# Mutating a nanobody against RsfS

The target is the bacterial ribosomal silencing factor RsfS.

Target sequence: MTEEDAYKTARQVVEYALTKKAQDIWLMHIGHLSSIADYFVICQGDSEVQVRAIADAIVDGMQDEGVQVWHREGYDYLHWVLLDYVDVVVHVFHKDTRPFYGLERLWGDAEKEIFSE

Starting nanobody, numbered sequentially along the chain: QLQLVETGGGLVKPGGSLRLSCVVSGFTIRMHTMAWVRQAPGKELEWVSTIMGLAGYTQYEDSVRGRFTISTDNAKNTLYLQMSSLKPEDTAVYYCARATGNNPDDYDGFDPWGQGTQVTVSS

Co-folded model of the target and the binder:
Amino acid sequence: MTEEDAYKTARQVVEYALTKKAQDIWLMHIGHLSSIADYFVICQGDSEVQVRAIADAIVDGMQDEGVQVWHREGYDYLHWVLLDYVDVVVHVFHKDTRPFYGLERLWGDAEKEIFSE
Amino acid sequence: QLQLVETGGGLVKPGGSLRLSCVVSGFTIRMHTMAWVRQAPGKELEWVSTIMGLAGYTQYEDSVRGRFTISTDNAKNTLYLQMSSLKPEDTAVYYCARATGNNPDDYDGFDPWGQGTQVTVSS
């Protein structure tokens, strides 16, 4: 997948996250800093229920676009749900958990776009 | 066949630096949590550092924080430990391992392990 295709995937993820009112959405360009992925999308919900709703909206929406999630984690506890789209890795945090891990600070050299509603 | 091969150990003077490498075959390190664990002569195993593959999130044992850096090169399927400001108490055999459990102090949750590489910090 090209970096341009990865960006389009990341932007689609953002759109689906917004349908469930995900907060503080950061689209971060990781590809220049690491071989983990080209982009991270990091966002949060206020509750475990909202975290699940955001994650489900992304998975279902991307499936409707013909894009299958490769791997997913964190559905047991809903404080950090991870959705692996290979070149795009999505992190859906509970609001109380996001600052503890501080991925934005860890990847502070990444170029970023911030989306809020 | 799962295989982890550590290299880069050796003898170094206090204050010096070494970079350990762990070349992995049989699984993709990006998909896993990887760790460095060390054992000093006559001592128990001591967790050193962990990296969560899909997040790049890292953790360090307190005595090495600020001196050691764990990292990966996913294209080479290789785990690294950059060690600086080395002290005699860092002398140990260093192992890389894959964490299969939830807890870095639960060594039963580590599988597979490498064979280890010796680091000796001495005048």

Every structure and outcome here comes from computational prediction, with nothing measured at the bench.

## CDR1 and the target's His71

The first variant, Met31→Trp, sharply decreases predicted affinity. The binder's methionine rests against target His71, whereas the tryptophan version cannot be placed reliably on the target. The rigid indole may be too bulky for this spot.

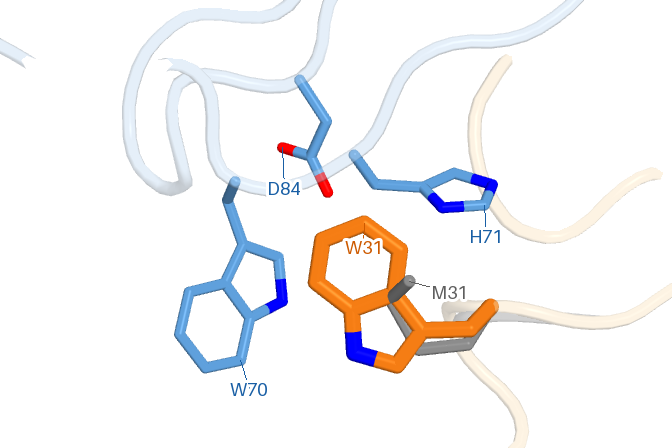
Met31→Trp laid onto the earlier pose, with the old side chain gray, the new one orange, and target Trp70, His71 and Asp84 blue. Only one of the repeated predictions is pictured each time, with dashes for its possible hydrogen bonds; the text counts only contacts that most of the models share.

Met31→Gly comes out ahead in the prediction and becomes the baseline. Side-chain packing on target His71 gives way to a backbone hydrogen bond, perhaps because glycine lets the loop approach more closely. Elsewhere, binder Leu54 gains contact with target Val89, while framework Asn74 loses hydrogen bonds to target Ser35.

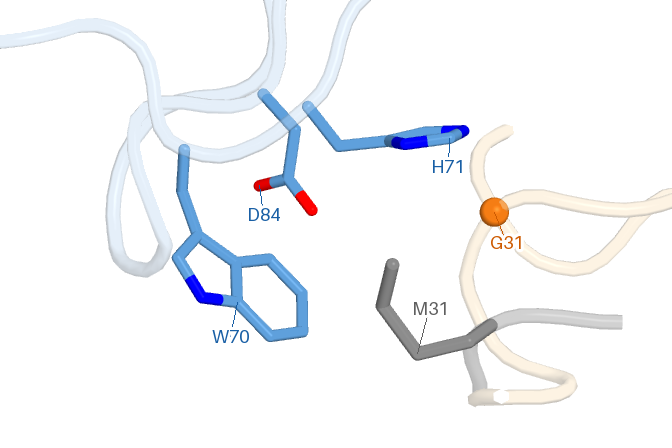
Met31→Gly beside target Trp70, His71 and Asp84.

Pairing Arg30→His with Gly56→Trp in CDR2 makes the modelled interaction far weaker, leaving no dependable pose. Arginine forms a salt bridge with target Asp84 and hydrogen bonds to the backbone of target Ile36 and Val86, which a shorter, mostly neutral histidine would struggle to reproduce. Gly56 grazes target Ile36, Leu106 and Trp107, so crowding by tryptophan could also be responsible.

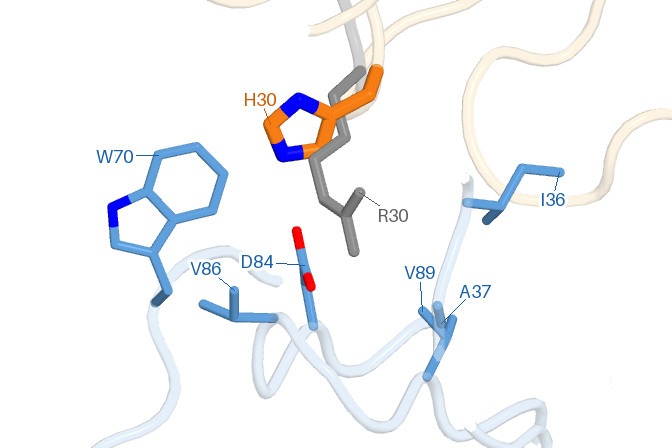
Arg30→His laid onto the earlier pose, near target Ile36, Asp84 and Val86.

## CDR3 and the target's Trp80

Asn102→Pro with Asp106→Ser leaves computed binding about level, so the baseline stays. Proline packs against target Trp80, which asparagine only brushes, and serine gives up a faint contact with target Tyr77. Binder Met52 and Pro104 lose their packing on target Trp80 and Tyr101, respectively, possibly cancelling any gain.

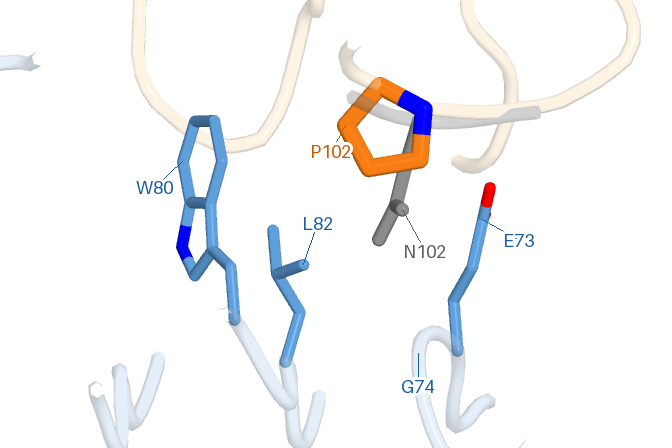
Asn102→Pro with target Glu73, Trp80 and Leu82.

Asn102→Met is disfavored by the calculation. Methionine also settles against target Trp80, and that added contact does not explain the decline.

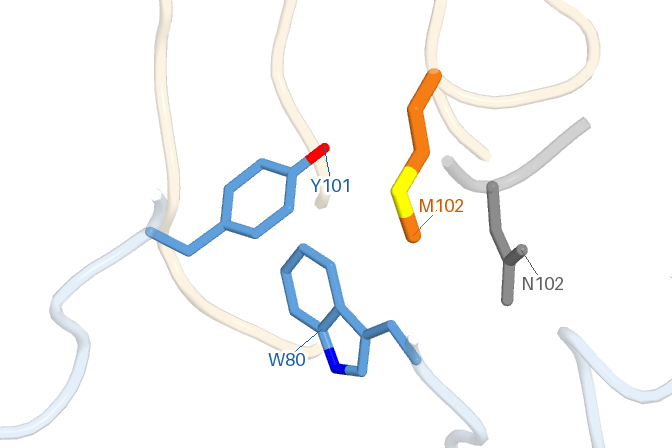
Asn102→Met near target Trp80 and Tyr101, with the old binder laid onto the new pose.

## CDR1 and CDR2 along the target's strands

With Leu54→Val, computed binding drops steeply. Leucine lies across target Leu82, Asp84 and Val89, while the valine variant has no trustworthy placement. Valine is hydrophobic too, but it is shorter and branches nearer the backbone, suggesting that reach and shape matter here.

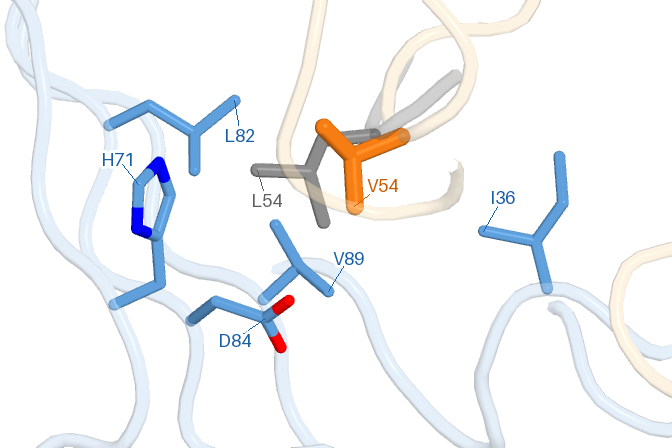
Leu54→Val among target Leu82, Asp84 and Val89.

Arg30→Leu plus Ala55→Phe falls far behind in the prediction, and the pose becomes uncertain. Leucine cannot supply arginine's salt bridge to target Asp84. Alanine tucks against target Trp80 and Leu103, its backbone hydrogen-bonded to target Trp107, and a phenyl ring may not fit there. Either mutation could account for the loss.

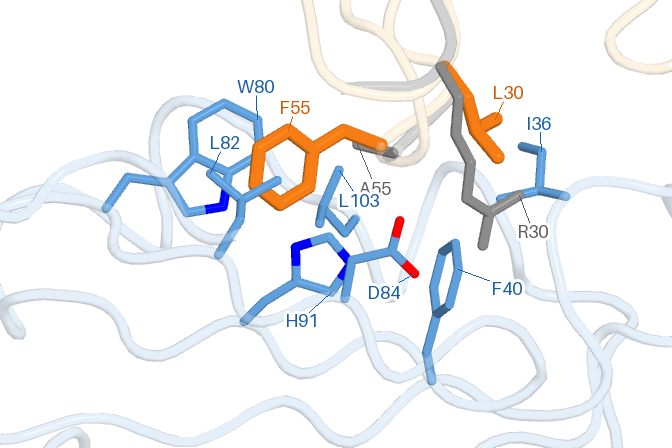
Arg30→Leu and Ala55→Phe laid onto the earlier pose, with target Trp80, Asp84 and Leu103.

Combining Gly31→His and Ala55→Leu greatly decreases predicted affinity, again without a reliable complex. Both enlarge small residues whose backbones hydrogen-bond to the target, at His71 and Trp107 respectively. Extra bulk plausibly blocks that close approach, though the two effects cannot be separated.

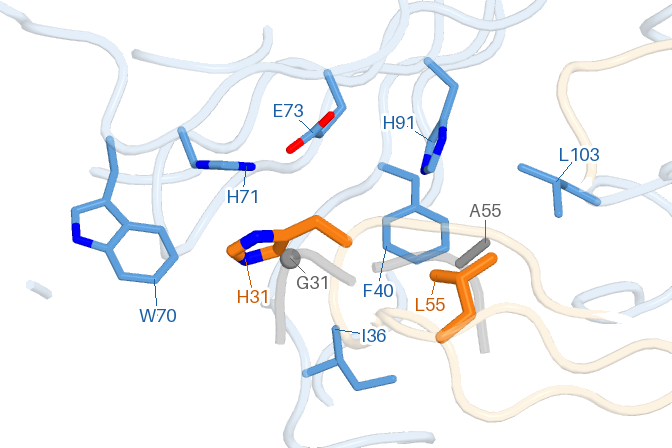
Gly31→His and Ala55→Leu near target Phe40, His71 and Leu103.

Thr33→Phe strengthens the modelled interaction and joins Gly31 in the baseline. Threonine makes no consistent target contact, but phenylalanine reaches target Trp80. Pairing two aromatic side chains probably buries enough nonpolar surface to outweigh the lost contact between binder Pro104 and target Tyr101.

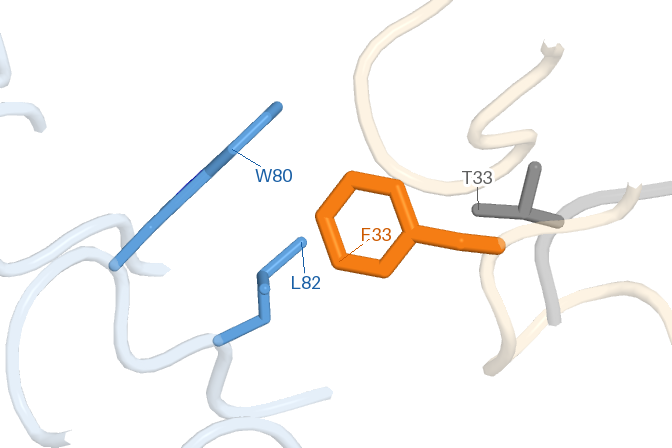
Thr33→Phe beside target Trp80 and Leu82.

## Around the target's Glu73, Tyr77 and Tyr101

His32→Tyr together with Gly101→Phe leaves predicted affinity essentially unchanged, and neither is kept. Tyrosine turns light contacts with target His71 and Glu73 into packing. Phenylalanine lies against target Glu73, Gly74 and Trp80, but glycine's backbone hydrogen bond to target Tyr101 disappears, as does binder Met52's packing on Trp80. The trades appear to balance.

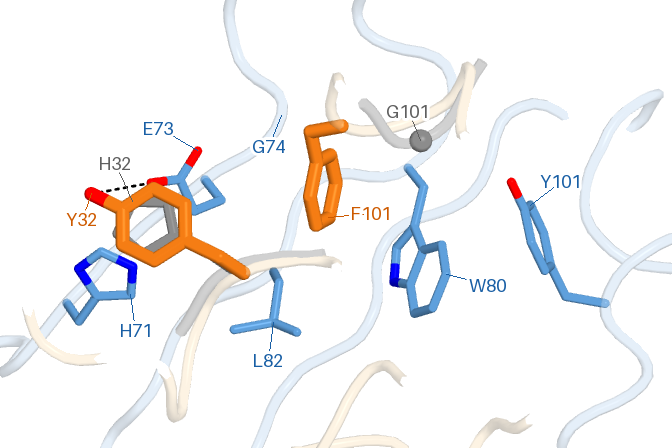
His32→Tyr and Gly101→Phe with target His71, Glu73, Trp80 and Tyr101.

Thr100→Arg roughly ties with the baseline in the prediction and is set aside. Where threonine has no stable partner, arginine lies against target Tyr77 and hydrogen-bonds to it, and binder Asn102 gains similar contacts with target Tyr101. These additions bring no evident benefit, perhaps because polar groups must shed water to make them.

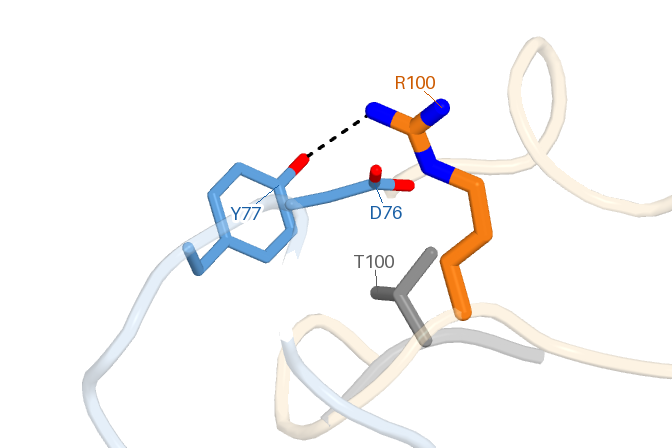
Thr100→Arg near target Asp76 and Tyr77.

The calculation is similarly indifferent to Asn102→Leu, so the baseline holds. Asparagine, which now rests on target Tyr77, gives way to a leucine against target His79, Trp80 and Tyr101. Broader contact does not automatically improve a design.

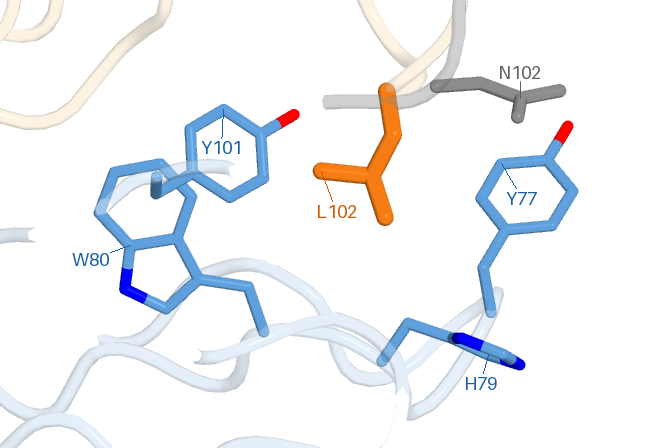
Asn102→Leu among target Tyr77, His79, Trp80 and Tyr101.

When Thr100→Arg and Asn102→Pro come together, computed binding goes up, and both enter the baseline. Position 102 shifts its packing from target Tyr77 to Tyr101, arginine only skims target Glu73 and Asp76, and binder Met52 leaves target Trp80. Proline may stiffen CDR3 in a useful shape, but each mutation has appeared in a neutral variant, so neither earns the credit alone.

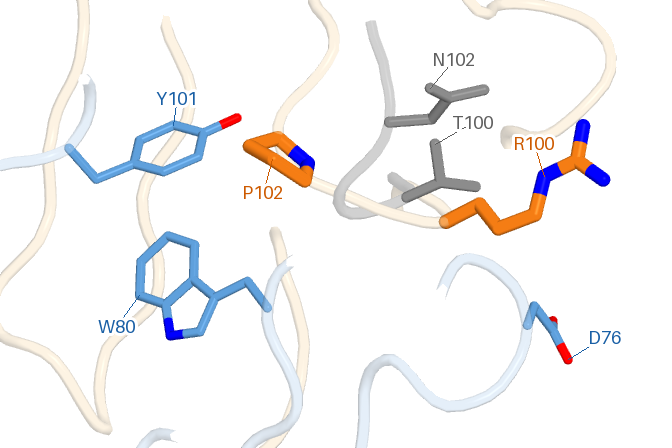
Thr100→Arg and Asn102→Pro near target Asp76, Trp80 and Tyr101, with the old binder laid onto the new pose.

## Around the target's Ile36 and Leu103

Ala55→Val with Asp106→Gly is strongly disfavored by the calculation and yields no convincing pose. Binder Asp106 has no lasting target contact, so suspicion falls on valine crowding alanine's place by target Trp80 and Leu103. That fits the other enlargements at position 55, although glycine could also loosen CDR3.

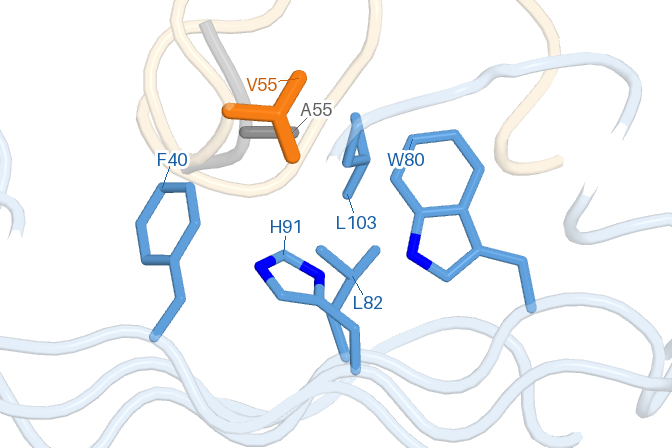
Ala55→Val with target Phe40, Trp80 and Leu103.

Arg30→Lys plus Gly31→Leu weakens the modelled interaction. Lysine keeps the positive charge yet loses the salt bridge to target Asp84 and the hydrogen bonds to the target backbone, hinting that arginine's forked tip matters. Leucine retains the backbone bond to target His71 and adds packing there, but its bulk may also contribute. Binder Leu54 and Ala55 slip off target Leu82 and Leu103, respectively.

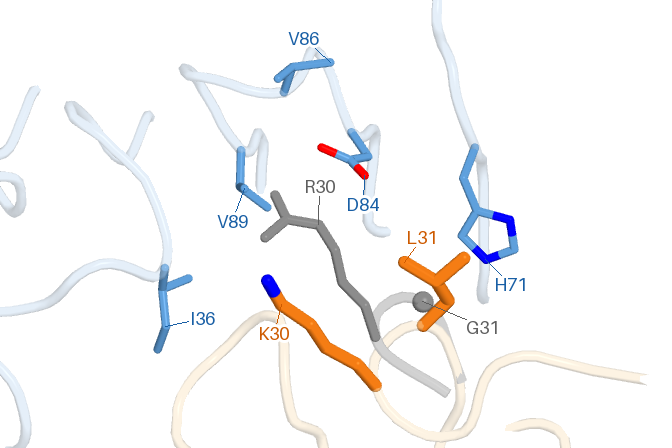
Arg30→Lys and Gly31→Leu near target Ile36, His71 and Asp84.

Gly53→Tyr with Tyr57→Trp increases predicted affinity, and both are carried forward. The new tyrosine leans on target Ile36, which glycine scarcely reaches. Tryptophan keeps position 57's contacts with target Trp80 and Tyr101 and extends to Leu103. Wider hydrophobic coverage may explain the gain, even though binder Arg30 loses its hydrogen bond to Ile36 and binder Leu54 its packing on target Leu82.

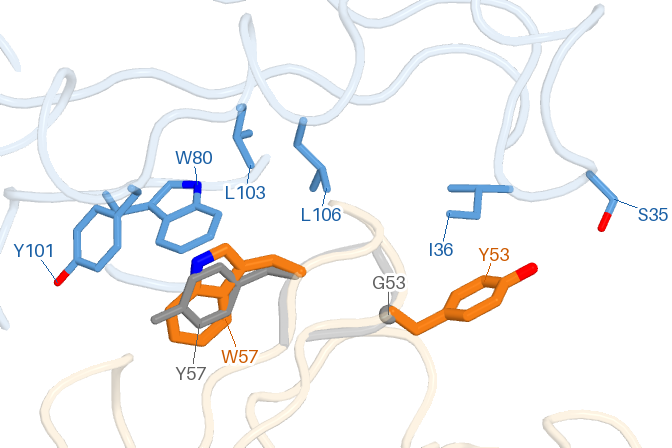
Gly53→Tyr and Tyr57→Trp with target Ile36, Trp80, Tyr101 and Leu103.

Tyr53→Ala and Trp57→Val together come out far behind in the prediction. Alanine hardly meets target Ile36, and valine holds target Trp80 and Tyr101 but misses Leu103. Binder Arg30 regains its bond to Ile36, Met52 returns to Trp80, and Arg100 forms a salt bridge with target Asp76, yet these apparently cannot replace the lost aromatic surface.

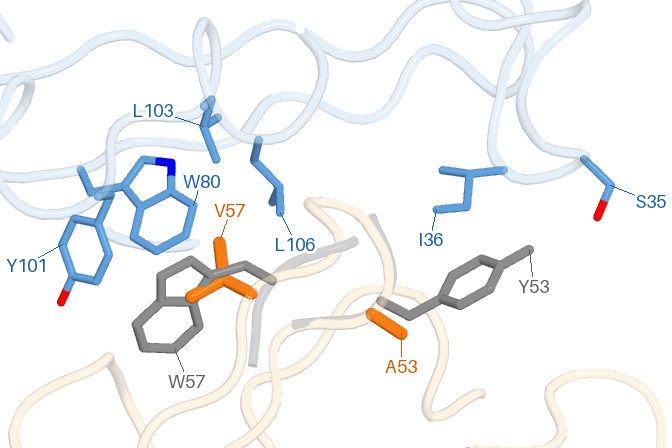
Tyr53→Ala and Trp57→Val with target Ile36, Trp80, Tyr101 and Leu103.

## The whole interface

The best design carries Met31→Gly, Thr33→Phe, Gly53→Tyr, Tyr57→Trp, Thr100→Arg and Asn102→Pro. Its predicted affinity is far above the starting nanobody's, and its interface is modelled with confidence.

Final sequence: QLQLVETGGGLVKPGGSLRLSCVVSGFTIRGHFMAWVRQAPGKELEWVSTIMYLAGWTQYEDSVRGRFTISTDNAKNTLYLQMSSLKPEDTAVYYCARARGPNPDDYDGFDPWGQGTQVTVSS

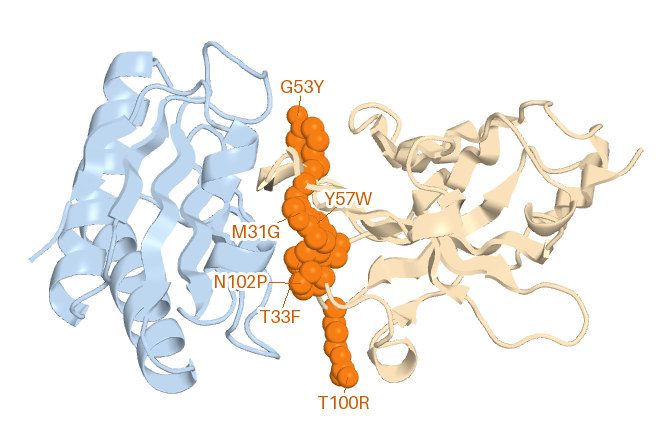
The final complex, with RsfS pale blue, the nanobody pale orange, and side chains that differ from the start as orange spheres.

The predictions favor a binder that surrounds target Trp80 with nonpolar side chains, here Phe33, Ala55, Trp57 and Pro102. An aromatic ring at position 33 helps by itself. Aromatics at 53 and 57 are favored as a pair, reaching target Ile36 and Leu103. So are Arg100 and Pro102, which in the final model engage target Tyr77 and Tyr101, respectively.

Beside that patch, the calculation prefers arginine at 30 to pair with target Asp84, glycine at 31 with its backbone bonded to target His71, and leucine at 54 to reach target Val89. It argues against bulk at 31 and shortening Leu54. Replacing Arg30 or enlarging Ala55 or Gly56 also looks risky, though that evidence comes only from paired mutations.